The target was a bacterial DUF7660 domain-containing protein: MDLHEQLAEVMDATTFLAFVHALAADKRANNAWENTNVEAFLDAAIAWAEVSEFGIRQGLSPSNPWAQFATFLYCGKIYE

The starting antibody Fv, numbered sequentially along each chain: VH: QVQLVESGGGVVQPGRSLRLSCAASGFSLLNTDTHWVRQAPGKGLEWVAIIFLLGGSTYYADSVKGRFTISRDNSKNTLHLQMNSLRAEDTAIYYCARIKIHPSPSSSSRYLDVWGQGTTVTVSS VL: QSVLTQPPSVSEAPRQRVTISCSGSSSNSNIKSLNWYQQFPGKAPKLLIYYHDKRASGVSDRFSGSKSGTSASLAISGLQSEDEAYYYCAAFDISRGRVVFGGGTKLTVL

All structures and changes in binding described here were predicted by computer, and none was measured experimentally.

The first variant, heavy-chain Leu53→Arg with Ser107→Val, ranked worse than the starting sequence. Leu53 had rested against target Ile78 and Tyr79, while Ser107 only grazed target Glu50. The variant could not be placed reliably, but putting a charge against that hydrophobic patch was a plausible cost.

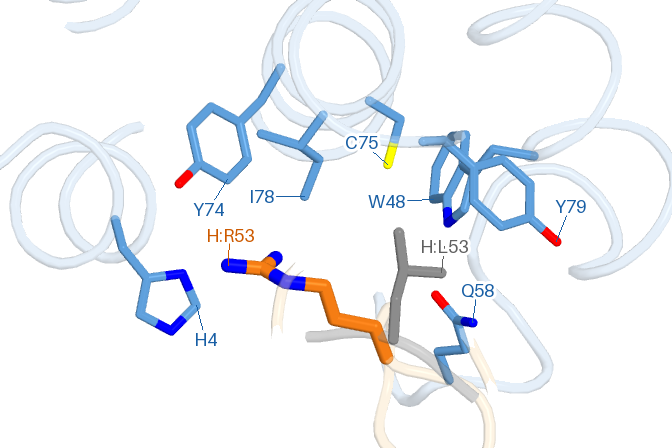
Heavy-chain Leu53→Arg is overlaid on the parent pose near target Ile78 and Tyr79, with the old side chain gray, the new one orange and target residues blue. The close-ups each come from a single predicted structure, whose polar contacts are dashed; a bond that most other predictions lack is treated as absent in the text.

Heavy-chain Asn31→Phe with Ser107→Thr was computed to be neutral and was not retained. The phenyl ring kept the contact with target Ile78 and added Tyr74, while Thr107 stayed at the fringe of target Glu50. Extra packing did not by itself improve the ranking.

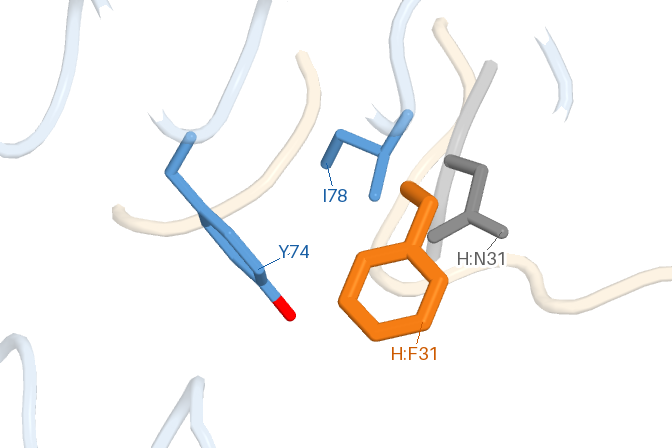
Heavy-chain Asn31→Phe is shown beside target Tyr74 and Ile78.

Heavy-chain Arg110→Met, made alone, gave a predicted loss. In CDR-H3, the arginine had lain against target Val51 and hydrogen-bonded to Tyr79 and the Ala47 backbone. No dependable pose emerged for the variant. Methionine may have given up those polar contacts with nothing to compensate.

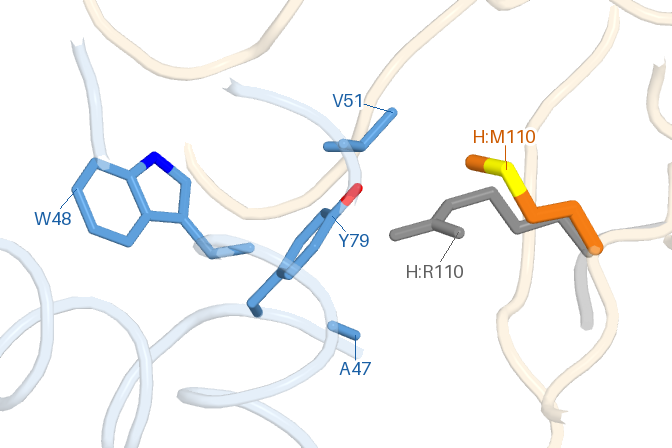
Heavy-chain Arg110→Met is overlaid on the parent pose near target Ala47, Val51 and Tyr79.

Pairing heavy-chain Lys100→Arg with Ser108→Thr left the ranking about the same, so the parent sequence stood. Arg100 preserved the salt bridge to target Glu80 and added packing there. Thr108 kept serine's contacts with target Ala47 and Glu50, adding a hydrogen bond from its backbone to Glu50. Both mutations conserved the existing chemistry, which probably explained the tie.

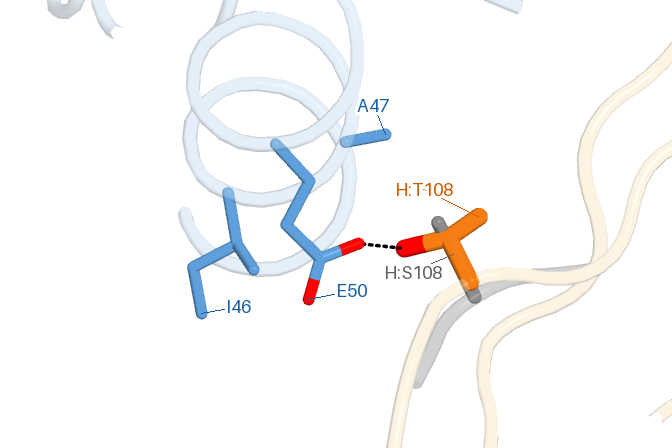
Heavy-chain Ser108→Thr is shown with target Ala47 and Glu50.

Heavy-chain Leu54→Val with Ser57→Thr produced a large predicted loss. In CDR-H2, Leu54 had reached target His4, Tyr74 and Ile78, and Ser57 had sat against target Gln58. Both replacements branch close to the backbone and might have fitted this loop poorly, but the variant's pose was too uncertain to tell.

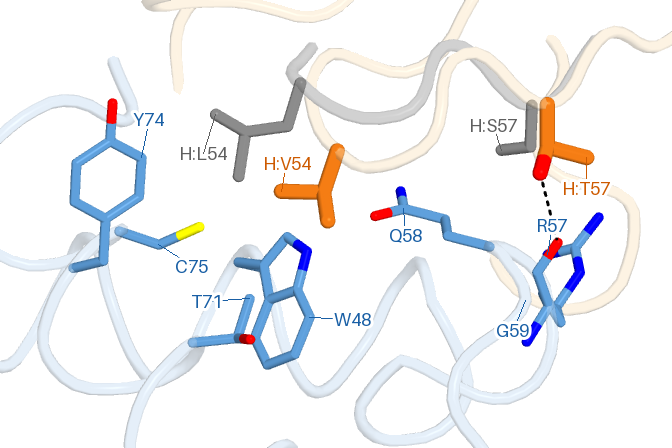
Heavy-chain Leu54→Val and Ser57→Thr are shown near target Gln58 and Tyr74.

Heavy-chain Asn31→Val with Phe52→Val was computed to be strongly unfavorable. Asn31 had contacted target Ile78, and Phe52 target Val51. Removing the aromatic ring could have left a gap, although without a credible model of the complex neither mutation could be singled out.

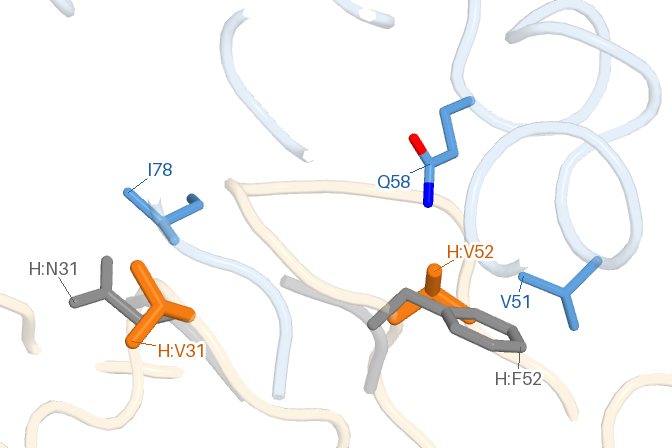
Heavy-chain Asn31→Val and Phe52→Val are overlaid on the parent pose near target Val51, Gln58 and Ile78.

Heavy-chain Gly55→Arg with Arg110→Thr was expected to enhance affinity, and this variant became the parent sequence. Gly55 had made no stable contact, whereas the long arginine reached target Leu60 and hydrogen-bonded to Thr71. Thr110 still touched target Val51 but lacked the hydrogen bonds of Arg110. Elsewhere, heavy-chain Asn31 and Ser57 gained hydrogen bonds to target Tyr74 and the Gln58 backbone, respectively, while heavy-chain Asp33, Phe52 and Leu53 lost some packing. Since methionine at 110 had ranked worse, either the smaller threonine fitted better or Arg55 outweighed a cost there.

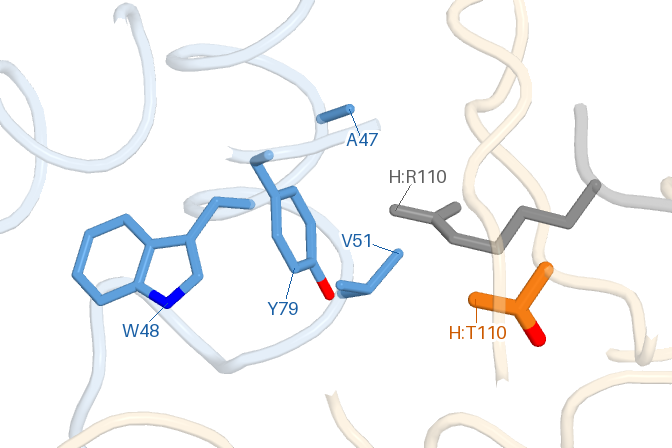
Heavy-chain Arg110→Thr is shown with target Ala47, Val51 and Tyr79.

Heavy-chain Asp33→Asn with Ser108→Gly ranked far worse than this new parent sequence. Asp33 had hydrogen-bonded to target Tyr79, and Ser108 had packed against target Ala47 and Glu50, bonding to the latter through both side chain and backbone. The variant's position was unresolved. Glycine removed a hydroxyl and may have loosened CDR-H3, while neutral asparagine may have been a poorer partner for the tyrosine.

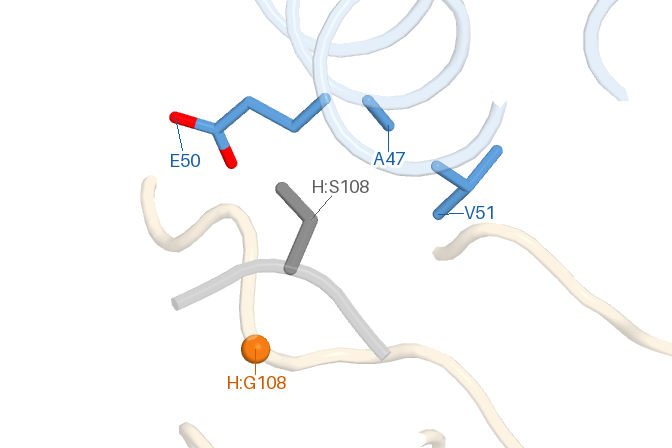
Heavy-chain Ser108→Gly is shown beside target Ala47, Glu50 and Val51.

Combining heavy-chain Asp33→Tyr with light-chain Ser95→Trp was expected to reduce affinity sharply. In the parent sequence, Asp33 bonded to target Tyr79 and the Ser95 backbone to target Arg57. Large rings might have crowded either site, though the prediction offered no trustworthy pose to confirm it.

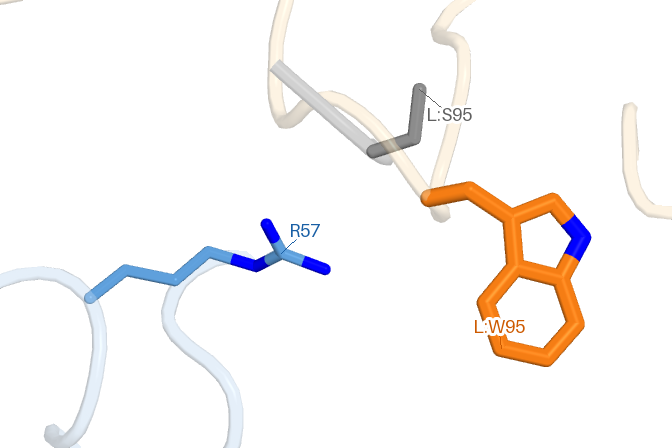
Light-chain Ser95→Trp is shown with target Arg57.

Heavy-chain Asn31→His with Ile101→Phe gave a predicted gain, and both mutations were carried forward. His31 kept asparagine's hydrogen bond to target Tyr74 and its packing against Tyr74 and Ile78. Phe101 retained contacts with target Ala47, Tyr79 and Glu80, including a backbone-to-backbone hydrogen bond with Glu80, and exchanged Val51 for Asp43 and Ala44. The light-chain Arg96 backbone also gained a bond to target Arg57, while heavy-chain Asp33 lost its bond to target Tyr79. Broader coverage of the target helix by the phenyl ring was a reasonable explanation, but neither mutation was tested alone.

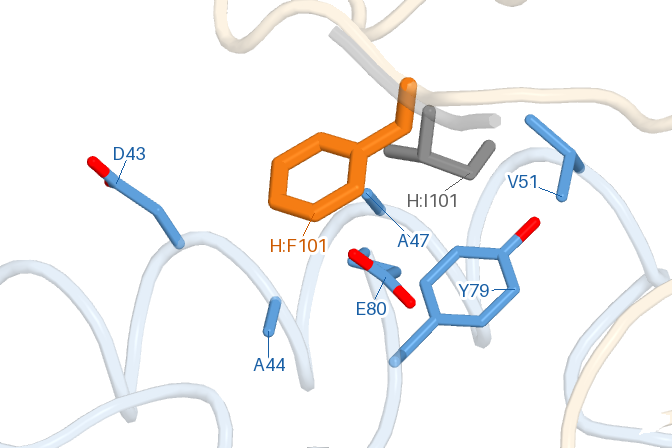
Heavy-chain Ile101→Phe is shown among target Asp43, Ala44, Ala47, Tyr79 and Glu80.

The variant with heavy-chain Leu53→Phe and light-chain Arg96→His ranked far worse. Leu53 had touched only target Tyr79, and phenylalanine added Tyr74, Cys75 and Ile78. However, neighboring heavy-chain Leu54 shifted from target Tyr74 to Gln58, Leu60 and Thr71, and heavy-chain Arg98 lost a salt bridge to target Glu80. His96 also lost the backbone bond to target Arg57. The larger ring may have won its contacts by displacing others, though the light-chain mutation could also have been responsible.

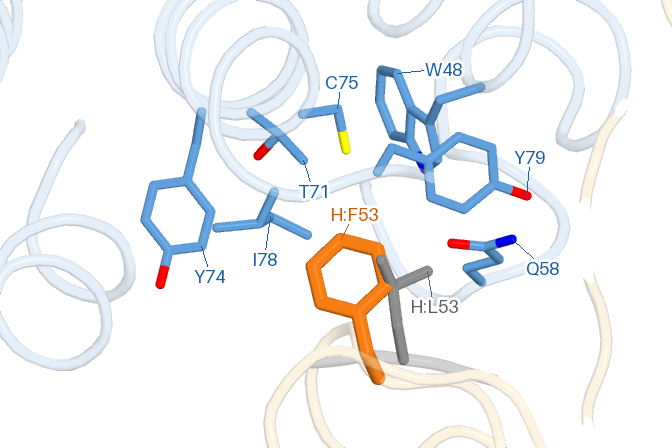
Heavy-chain Leu53→Phe is shown with target Tyr74, Cys75, Ile78 and Tyr79.

Heavy-chain Asp33→Asn with light-chain Gly97→Asp was computed to be unfavorable. Asp97 formed a salt bridge with target Arg57, which glycine had only brushed, while the light-chain Arg96 backbone lost its bond to that residue. Position 33 had only marginal target contact before and after. These contacts did not readily explain the loss.

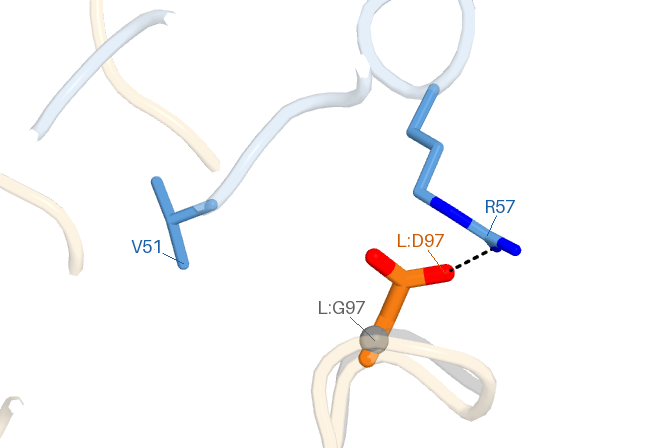
Light-chain Gly97→Asp is shown near target Val51 and Arg57.

Heavy-chain Leu54→Tyr with Pro103→Gln brought a large predicted loss. Leu54 had leaned on target Tyr74 and Pro103 on target Asp43, and no reliable arrangement was found after mutation. Tyrosine may have been the wrong shape for the leucine site, or removing proline may have made CDR-H3 too flexible.

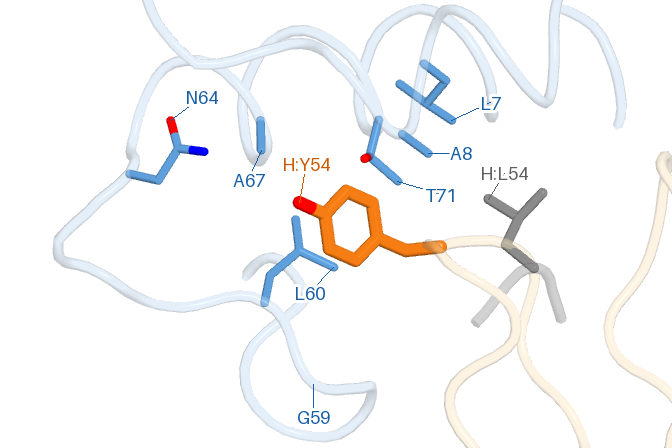
Heavy-chain Leu54→Tyr is shown with target Leu7, Leu60 and Thr71.

Together, heavy-chain Asp33→Val and Ser57→Thr were expected to reduce affinity greatly. Ser57 had nestled against target Gln58 and hydrogen-bonded to its backbone, whereas Asp33 only skimmed target Gln58 and Tyr79. The new contacts could not be established. Both positions had featured in earlier losses, suggesting a preference for the original residues, but always alongside another mutation.

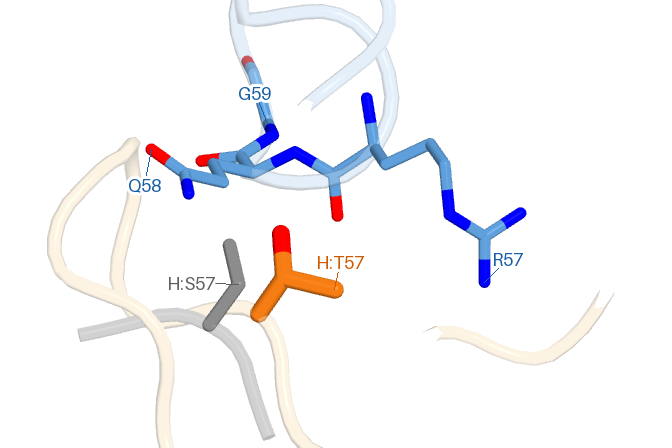
Heavy-chain Ser57→Thr is overlaid on the parent pose near target Arg57, Gln58 and Gly59.

Heavy-chain Arg55→Leu with light-chain Ser95→Asp made no clear predicted difference and was set aside. Leucine maintained the contact with target Leu60 and added Gly59, hinting that position 55 could manage without a charge. Light-chain positions 95 and 96 both lost their backbone bonds to target Arg57, so opposing effects might also have canceled.

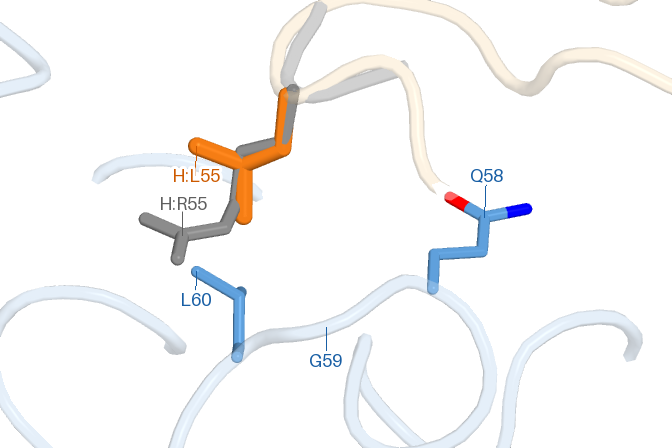
Heavy-chain Arg55→Leu is shown beside target Gly59 and Leu60.

On its own, heavy-chain Leu30→Gly ranked worse. Leucine had packed against target His4, and glycine made no lasting contact. Heavy-chain His31 also lost its hold on target Tyr74, and light-chain Ile94 left target Val51, although other contacts formed. The leucine therefore seemed both to cover His4 and to help position CDR-H1.

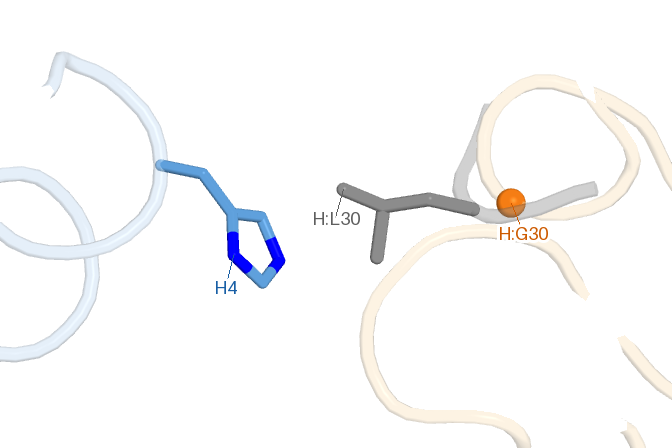
Heavy-chain Leu30→Gly is shown with target His4.

Light-chain Gly97→Ser, also made alone, was computed to be favorable and was kept. Where glycine had scarcely reached target Arg57, serine hydrogen-bonded to it, while the bond from the light-chain Arg96 backbone disappeared. A small hydroxyl side chain apparently made this a worthwhile exchange. Aspartate had been tried here only with a second mutation, so the two could not be compared directly.

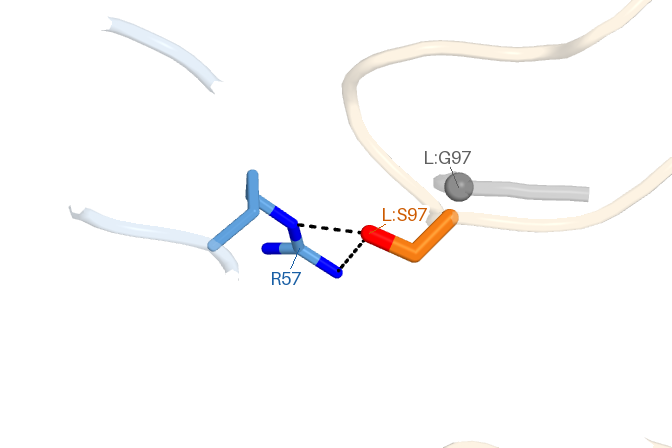
Light-chain Gly97→Ser is shown with target Arg57.

That variant was the best overall, ranking far better than the start with a confidently predicted interface. It carried heavy-chain Asn31→His, Gly55→Arg, Ile101→Phe and Arg110→Thr, plus light-chain Gly97→Ser.

Its sequence: VH: QVQLVESGGGVVQPGRSLRLSCAASGFSLLHTDTHWVRQAPGKGLEWVAIIFLLRGSTYYADSVKGRFTISRDNSKNTLHLQMNSLRAEDTAIYYCARIKFHPSPSSSSTYLDVWGQGTTVTVSS VL: QSVLTQPPSVSEAPRQRVTISCSGSSSNSNIKSLNWYQQFPGKAPKLLIYYHDKRASGVSDRFSGSKSGTSASLAISGLQSEDEAYYYCAAFDISRSRVVFGGGTKLTVL

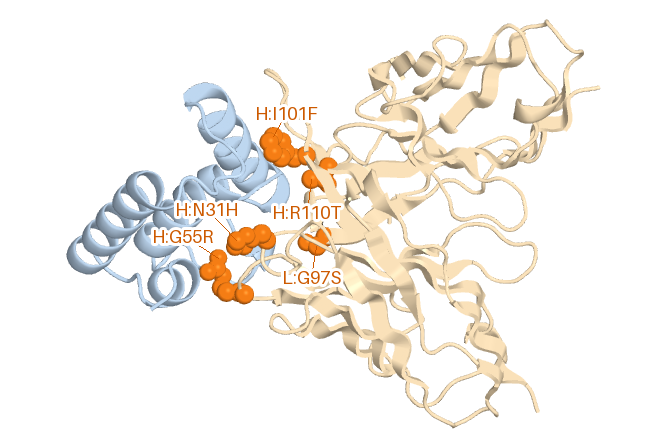
The final complex is shown with the target pale blue, the binder pale orange and side chains that differ from the start as orange spheres.

Against this target, the predictions favored a heavy-chain CDR-H3 spanning the helix from target Asp43 to Val51 and the terminal Tyr79 and Glu80. The best design used an aromatic ring at 101, proline at 103, a small hydroxyl residue at 108 for target Glu50, threonine at 110, and arginine at 98 to pair with target Glu80.

In the other heavy-chain loops, they favored leucines at 30, 53 and 54 against target His4, Tyr79 and Tyr74, respectively. Position 31 suited a residue able both to pack and to hydrogen-bond with target Tyr74, position 55 one long enough to reach target Leu60, and position 57 a serine beside target Gln58. On the light chain, they favored hydrophobic Ile94 against target Val51 and hydrogen bonds to target Arg57 from Ser97 and the Ser95 backbone.

The clearest changes to avoid were glycine at heavy-chain 30 and methionine at 110. With less certainty, because the mutations came in pairs, the predictions also disfavored replacing heavy-chain Asp33, shrinking Phe52, adding charge or bulk at 53, reshaping Leu54 or branching Ser57.